The target was a nitroreductase from Micrococcales.

Target sequence: MPMSKRAVEAARRVNPYVLKFSGRLPPWATVHHVGRSTGRHYATPVVAFAGREPLEVAPGNPVTPSDASDVLVVVPLPWGADVDWFANLQSAGRGRLTRRSTEYRVDRVRVVGADEAARVLRGPARALVRISRVRQLMVGRLTAA

Starting minibinder: PKEMFAFFEPAFKALAKDDAEGRRLLQEAIDVADASDGTPEDNRKIAIAFLRLYTHFEKLLGLTN

A model of the two together, with the target as the first chain:
Amino acid sequence: MPMSKRAVEAARRVNPYVLKFSGRLPPWATVHHVGRSTGRHYATPVVAFAGREPLEVAPGNPVTPSDASDVLVVVPLPWGADVDWFANLQSAGRGRLTRRSTEYRVDRVRVVGADEAARVLRGPARALVRISRVRQLMVGRLTAA
Amino acid sequence: PKEMFAFFEPAFKALAKDDAEGRRLLQEAIDVADASDGTPEDNRKIAIAFLRLYTHFEKLLGLTN
């Protein structure tokens, strides 16, 4: 088990004051996930960017006007996809995320590279992802909780 | 938050290259991160400095996420 992953998880658990605002103030957000082995609920502060899915990505059906298909979340994985919170999300196939004081369901999670993530991002989020060359990012669909 | 700021610091430096206010905000974030002892208050300060820097570039680029 990588030491950096443990250090990141431990640091986040001992910083509850960050958790109080991470769900309110972008680019911070809070990921809520359930431990695969323990069944316990955890909350992890992450950096999360909002993105948009192109309409043509939904094959076979007319795209509904806007809501669910237009909102993606992009979370950089600078230490890779092996971190516990992401493994828990992948195991469950879904989770919850609090951003701008609103709780969302997140599903259809997948790992992408910087180029794919940049295509769905705009503004400083796109620039940060492209310049930093983050190798792996989570992309997920946000829907109203 | 200190580790996430450290990861994005080079990208913020590049974004602030010709932007004096961006460089000022970046230096403030660096100073706060360097002074941190890992306490909850220090982590809050770092997260807020990151927020201010990101918001500055949202304004500069004319976009919101």
């Amino acid at each position: 088990m990588p030491m950096s992953k443990r250090a990141v998880e431990a640091a986040r658990r001992v910083n509850p004051y960050v958790l109080k605002f991470s769900g309110r103030l972008p680019p911070w957000a809070t990921v809520h996930h359930v431990g695969r082995s323990t069944g316990r609920h955890y909350a992890t502060p992450v950096v999360a960017f909002a993105g948009r899915e192109p309409l043509e990505v939904a094959p076979g059906n007319p795209v509904t006007p806007s809501d669910a298909s237009d909102v993606l979340v992009v979370v950089p994985l600078p230490w890779g996809a092996d971190v516990d919170w992401f493994a828990n999300l992948q195991s469950a196939g879904r989770g919850r995320l609090t951003r701008r004081s609103t709780e969302y369901r997140v599903d259809r999670v997948r790992v992408v590279g910087a180029d794919e993530a940049a295509r769905v991002l705009r503004g400083p989020a796109r620039a940060l992802v492209r310049i930093s060359r983050v190798r792996q990012l989570m992309v997920g669909r946000l829907t109203a909780a | 938050p200190k580790e996430m700021f450290a990861f994005f610091e080079p990208a913020f430096k590049a974004l602030a290259k010709d932007d004096a206010e961006g460089r000022r905000l970046l230096q403030e974030a660096i100073d706060v991160a360097d002074a941190s002892d890992g306490t909850p208050e220090d982590n809050r300060k770092i997260a807020i400095a990151f927020l201010r820097l990101y918001t500055h570039f949202e304004k500069l680029l004319g976009l919101t996420n």

All structures and binding outcomes here came from computed predictions, not measurements.

The first mutant, P40Y/R44K, changed two residues early in the binder's helix 3, Pro40 and Arg44, both of which rested against target Tyr17. Benchmarked against the starting design, it ranked about equally for predicted binding, so the start remained the current lead. Tyr40 reached target Tyr17 and Val18, while Lys44 found no stable partner, and binder Phe8 and Phe50 lost touch with target Val134 and Val47, respectively. The gains and losses may have cancelled.

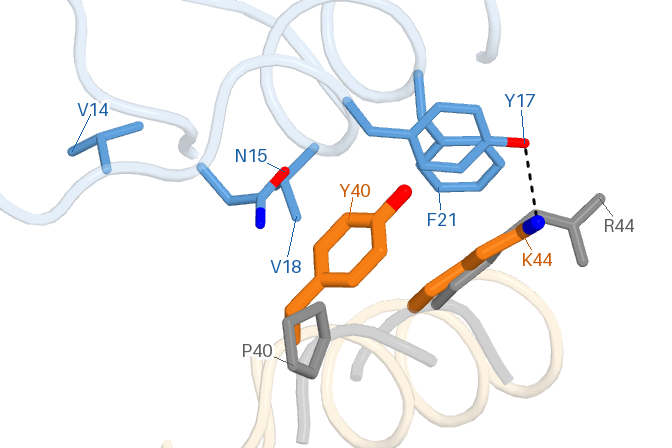
P40Y/R44K near target Tyr17 and Val18, with old side chains in gray, new ones in orange and target residues in blue. Throughout, dashed lines are the polar contacts of just the one model drawn; the text follows the consensus of the predictions, so the two can differ.

A11Y replaced a helix 1 alanine that sat against target Leu128 and Ile131. Predicted binding was impaired, and the mutation was dropped. The mutant could not be placed reliably on the target, so I could only infer that the ring was too large for a space that suited a methyl group.

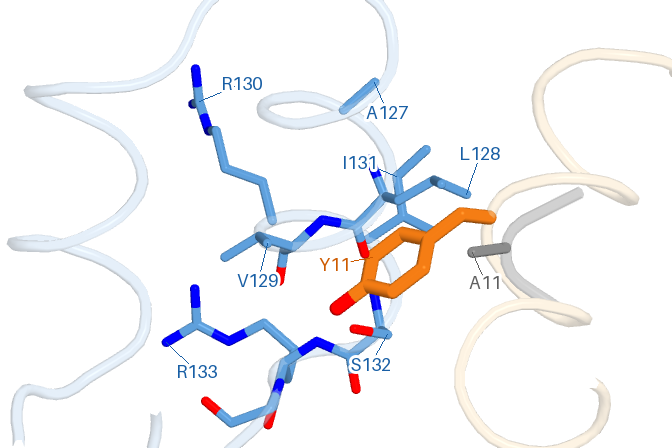
A11Y laid onto the earlier design's pose, near target Leu128, Ile131 and Ser132.

A11F put phenylalanine at the same spot, facing target Leu128 and Ile131. The computed affinity was lower than the current lead's, and Ala11 stayed. Again no dependable binding mode emerged. Since the ring fared poorly with or without a hydroxyl, bulk seemed a likelier cause than polarity.

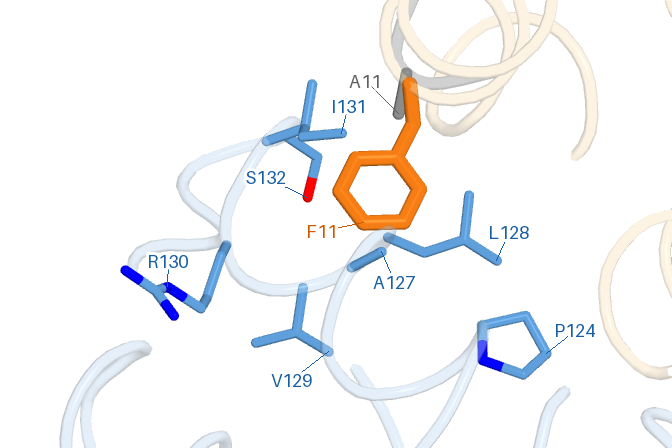
A11F laid onto the earlier design's pose, near target Ala127, Leu128 and Ile131.

L51S changed a helix 3 leucine that leaned on target Leu25. It was predicted to raise affinity greatly, and this mutant became the current lead. Ser51 formed a hydrogen bond to the backbone of target Pro26. Farther along, binder Glu58 gained a salt bridge to target Arg100, and binder Asn65 a hydrogen bond to the backbone of target Ala50, although Phe8 and Phe50 lost their respective contacts with target Val134 and Val47. A small hydroxyl side chain can satisfy a backbone polar group that leucine can only cover, and it probably let the helix settle better against this target loop.

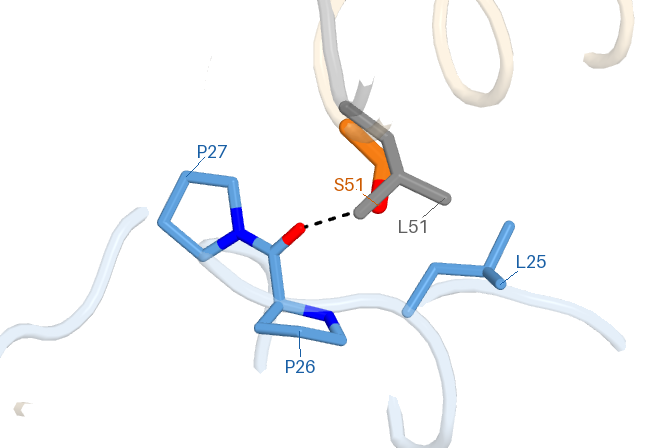
L51S beside target Leu25, Pro26 and Pro27.

P1M replaced the binder's N-terminal proline, which touched target Trp28. Modelled binding rose, and the mutation was carried forward with L51S. Met1 kept the tryptophan contact and added target Val18, while binder Ser51 now also met target Leu25. The longer, flexible side chain presumably covered hydrophobic surface beyond the reach of a proline ring.

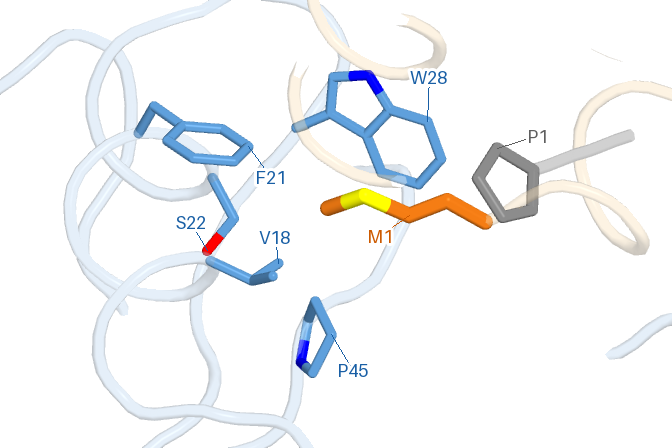
P1M among target Val18, Trp28 and Pro45.

R44A/A47I altered neighbouring turns of helix 3. In the current lead, Arg44 lay against target Tyr17 and Phe21, and Ala47 touched target Trp28 and hydrogen-bonded to it through its own backbone. The pair yielded a binder predicted to grip more firmly, and both mutations were kept. Ala44 retained the two aromatic contacts, and Ile47 kept its ties to Trp28 while adding target Phe21, Ser22 and Leu25. Binder Ile48 also met target Phe21, and Met1 traded target Val18 for Pro45. Isoleucine plausibly filled a hollow that alanine had left open, but neither mutation was tested alone, so the credit belonged to the pair.

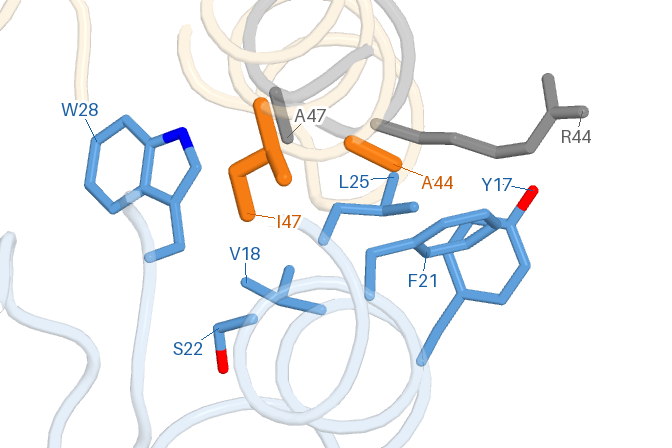
R44A/A47I facing target Tyr17, Phe21, Ser22, Leu25 and Trp28.

P40V returned to binder Pro40, which by then touched target Asn15. Set against the current lead, the mutant ranked about equally for predicted binding and was not adopted. Val40 contacted target Asn15 and Tyr17. As with tyrosine earlier, a little extra contact at this end of the helix seemed to count for little.

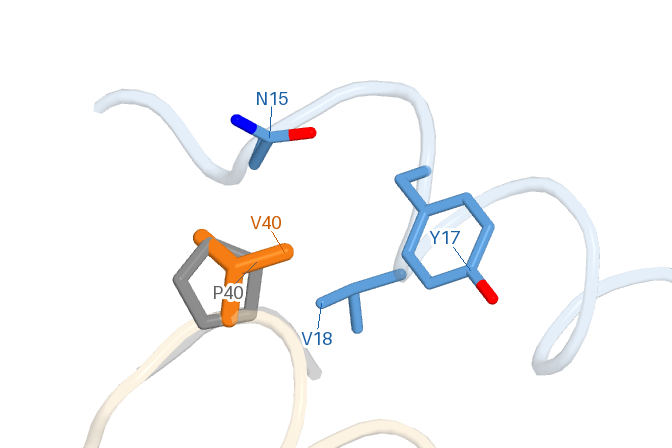
P40V near target Asn15, Tyr17 and Val18.

T55V changed a helix 3 threonine that only grazed target Pro26. Binding was essentially preserved in the prediction, and the current lead stood. Valine, similar in shape but lacking the hydroxyl, made the same glancing contact, suggesting that the hydroxyl had contributed little.

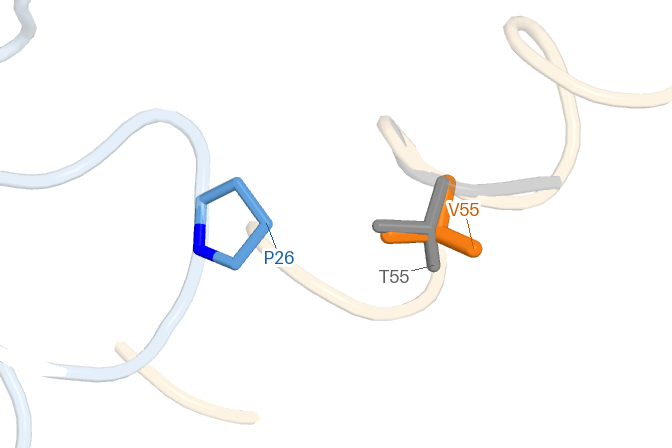
T55V beside target Pro26.

E3L replaced a helix 1 glutamate lying against target Trp79. The computed affinity was about the same, so Glu3 stayed. Leu3 met the same ring. Glutamate's methylene groups can also lie on an aromatic face, which may be why exchanging the charge for more hydrocarbon made little difference.

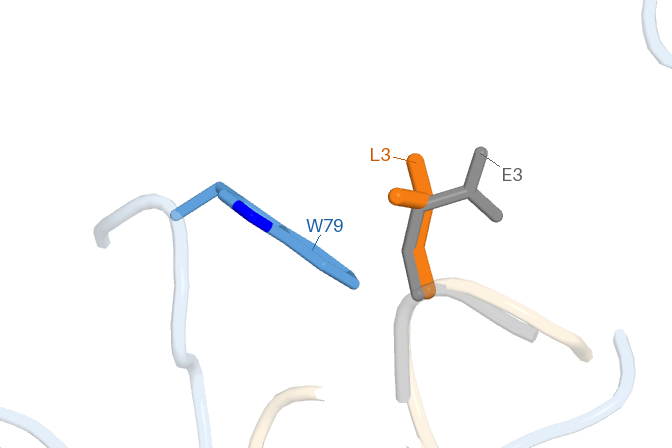
E3L beside target Trp79.

L61A shortened a leucine late in helix 3 that covered target Gly123 and Pro124. It was expected to leave affinity roughly intact, and it was not carried forward. Ala61 only brushed those residues, and binder Leu63 lost target Gly123. That these losses cost so little suggested they were peripheral.

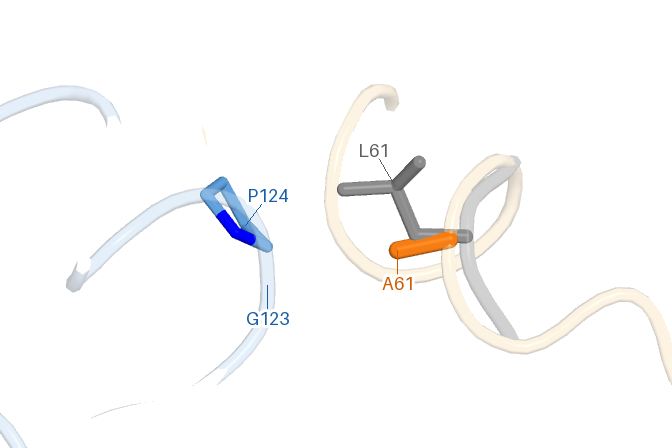
L61A near target Gly123 and Pro124.

F8V took out a helix 1 ring seated among target Pro76, Leu128 and Ser132. Predicted binding dropped, and Phe8 was retained. Val8 made no lasting contact with the target, and a new contact between binder Glu41 and target Tyr17 did not compensate. Valine was probably too short to span the gap that the ring had filled.

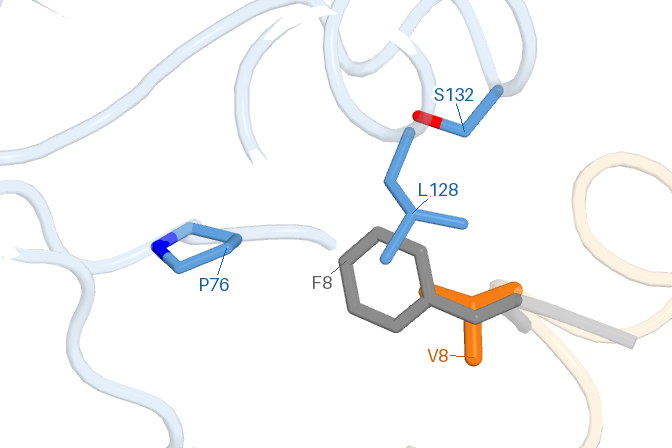
F8V facing target Pro76, Leu128 and Ser132.

Y54W/N65Q changed both helix 3 and the C-terminus. Tyr54 had nestled among target Pro27, Phe49, Pro124 and Leu128, and Asn65 had hydrogen-bonded to the backbone of target Ala50 and Arg122. The resulting binder was modelled to grip about as firmly as the current lead and was set aside. Trp54 kept the tyrosine's partners and added target Pro26 and Ala125, whereas Gln65 gave up the asparagine's bonds and used its own backbone to bond to target Arg100. In helix 1, Phe7 lost target Ser132, and Leu15 lost target Ala127 and Leu128. Any benefit of the larger ring may have been offset by these losses.

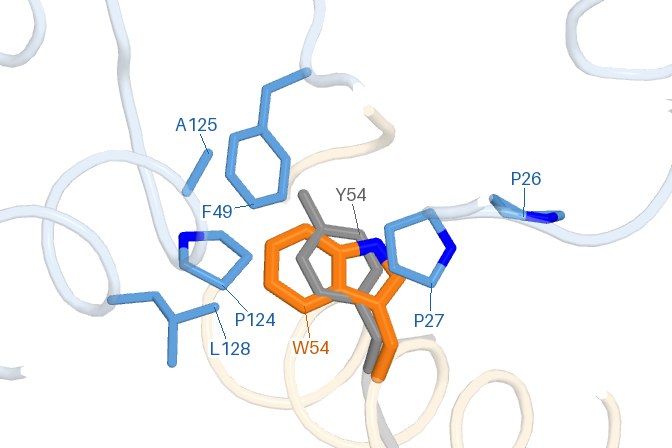
Y54W among target Pro26, Pro27, Phe49, Pro124, Ala125 and Leu128.

L61H revisited the binder leucine over target Gly123 and Pro124. In predicted binding this mutant ranked about level with the current lead, which was kept. His61 held both contacts, though binder Leu63 again lost target Gly123. With leucine, alanine and histidine faring alike, the position appeared tolerant of both size and polarity.

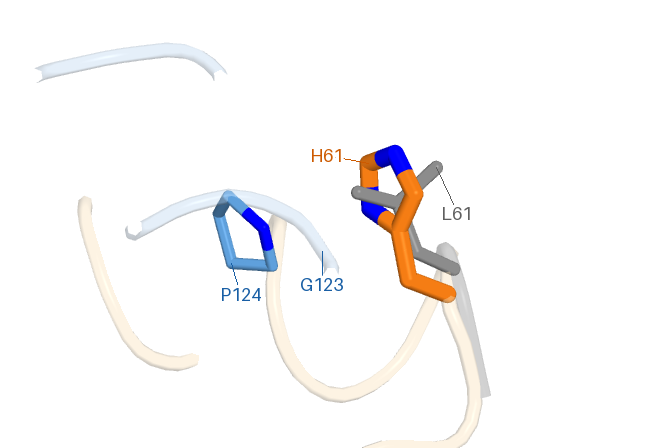
L61H near target Gly123 and Pro124.

I47F/S51M enlarged two helix 3 residues. Ile47 had contacted target Phe21, Ser22, Leu25 and Trp28, while Ser51 had touched target Leu25 and bonded to the Pro26 backbone. Computed binding was severely impaired, and neither mutation was kept. Phe47 gained target Val18 but lost Leu25, and binder Ile48 came away from target Phe21. Met51 lay against target Leu25 and Pro26 without the hydrogen bond. Given the earlier advantage of serine over leucine, I suspected the return of nonpolar bulk at 51, although crowding by Phe47 could also have contributed.

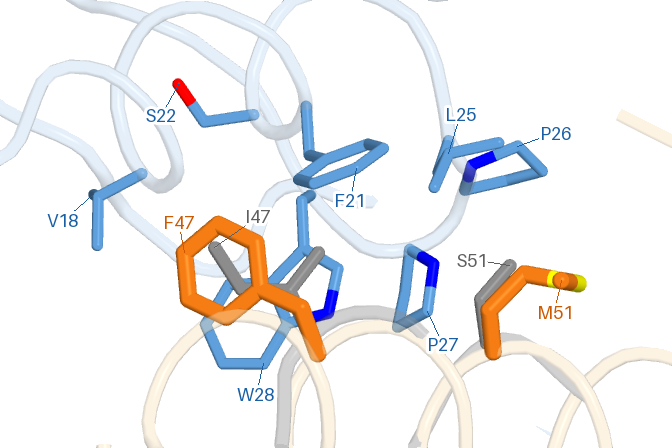
I47F/S51M facing target Val18, Phe21, Leu25, Pro26 and Trp28.

F7Q/A20P replaced helix 1 Phe7, which touched target Pro78, Ser132 and Val134, and helix 2 Ala20, which had no consistent target partner. The predicted affinity was lower, so the current lead stood. Gln7 still reached target Pro78 and Val134 but not Ser132. Binder Met4, Leu15 and Ile47 lost target Trp79, Ile131 and Ser22, respectively, while Phe8 gained target Phe49 and Phe50 regained target Val47. A polar amide may have suited this largely nonpolar patch poorly, or proline may have distorted helix 2, and the two effects could not be separated.

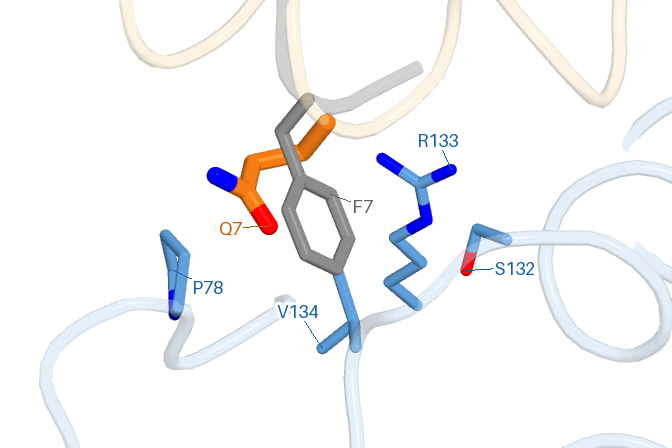
F7Q near target Pro78, Ser132 and Val134.

E58F changed the helix 3 glutamate that formed a salt bridge with target Arg100 and rested on target Pro124. It was predicted to lower affinity sharply and was rejected. Phe58 still touched the proline but could not pair with the arginine's charge. Helix 1 also loosened, with Ala11, Ala14 and Leu15 losing target Leu128, Ile131 and Ala127, respectively. The missing salt bridge was the likeliest cause, perhaps compounded by the ring shifting how the binder sat.

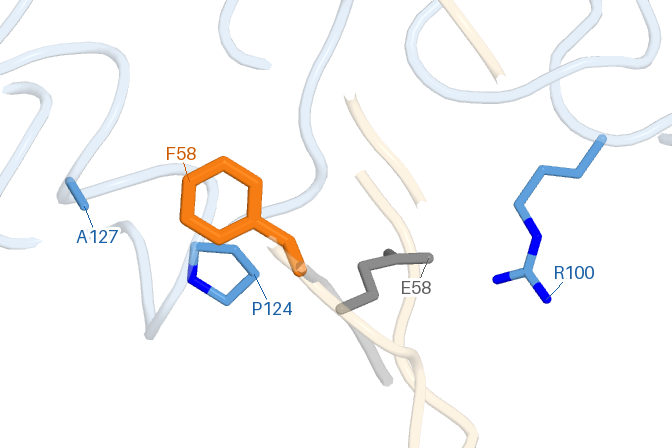
E58F near target Arg100, Pro124 and Ala127.

The best design overall was P1M/R44A/A47I/L51S, which ranked far above the start for predicted binding and had a confidently modelled interface.

Final sequence: MKEMFAFFEPAFKALAKDDAEGRRLLQEAIDVADASDGTPEDNAKIIIAFSRLYTHFEKLLGLTN

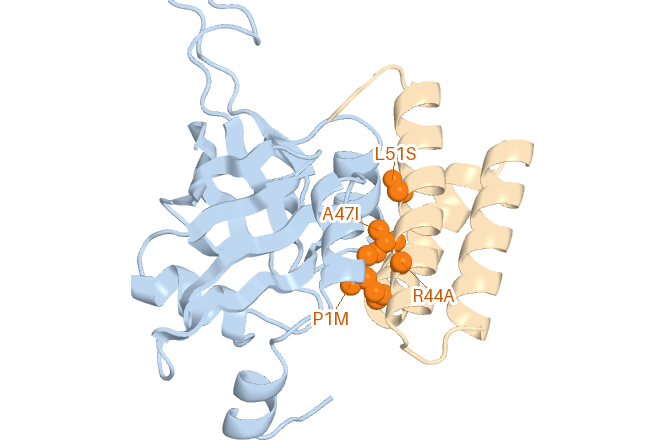
The whole final complex, with the target in pale blue, the binder in pale orange and the side chains that differ from the start as orange spheres.

Taken together, the predictions favored a mostly hydrophobic face on helices 1 and 3, with a few well-placed polar groups. The largest effects involved binder position 51, where a small serine could hydrogen-bond to the backbone of target Pro26, and position 58, where glutamate paired with target Arg100. Along the target surface from Tyr17 to Trp28, the models preferred Ile47 together with Ala44, and methionine over proline at the binder's N-terminus. Helix 1 did best with a large ring at 8 and a small residue at 11, both facing target Leu128. Phe7 was worth keeping, though its loss was never tested alone, and position 54 sat between target Pro27 and Pro124 as either tyrosine or, alongside N65Q, tryptophan.

Binder positions 3, 40, 55 and 61 accepted the substitutions tried with little predicted change. What the predictions disfavored was an aromatic ring at 11, a short side chain at 8, the F7Q/A20P pair and, above all, enlarging 47 and 51 together or trading the charge at 58 for a hydrophobic ring.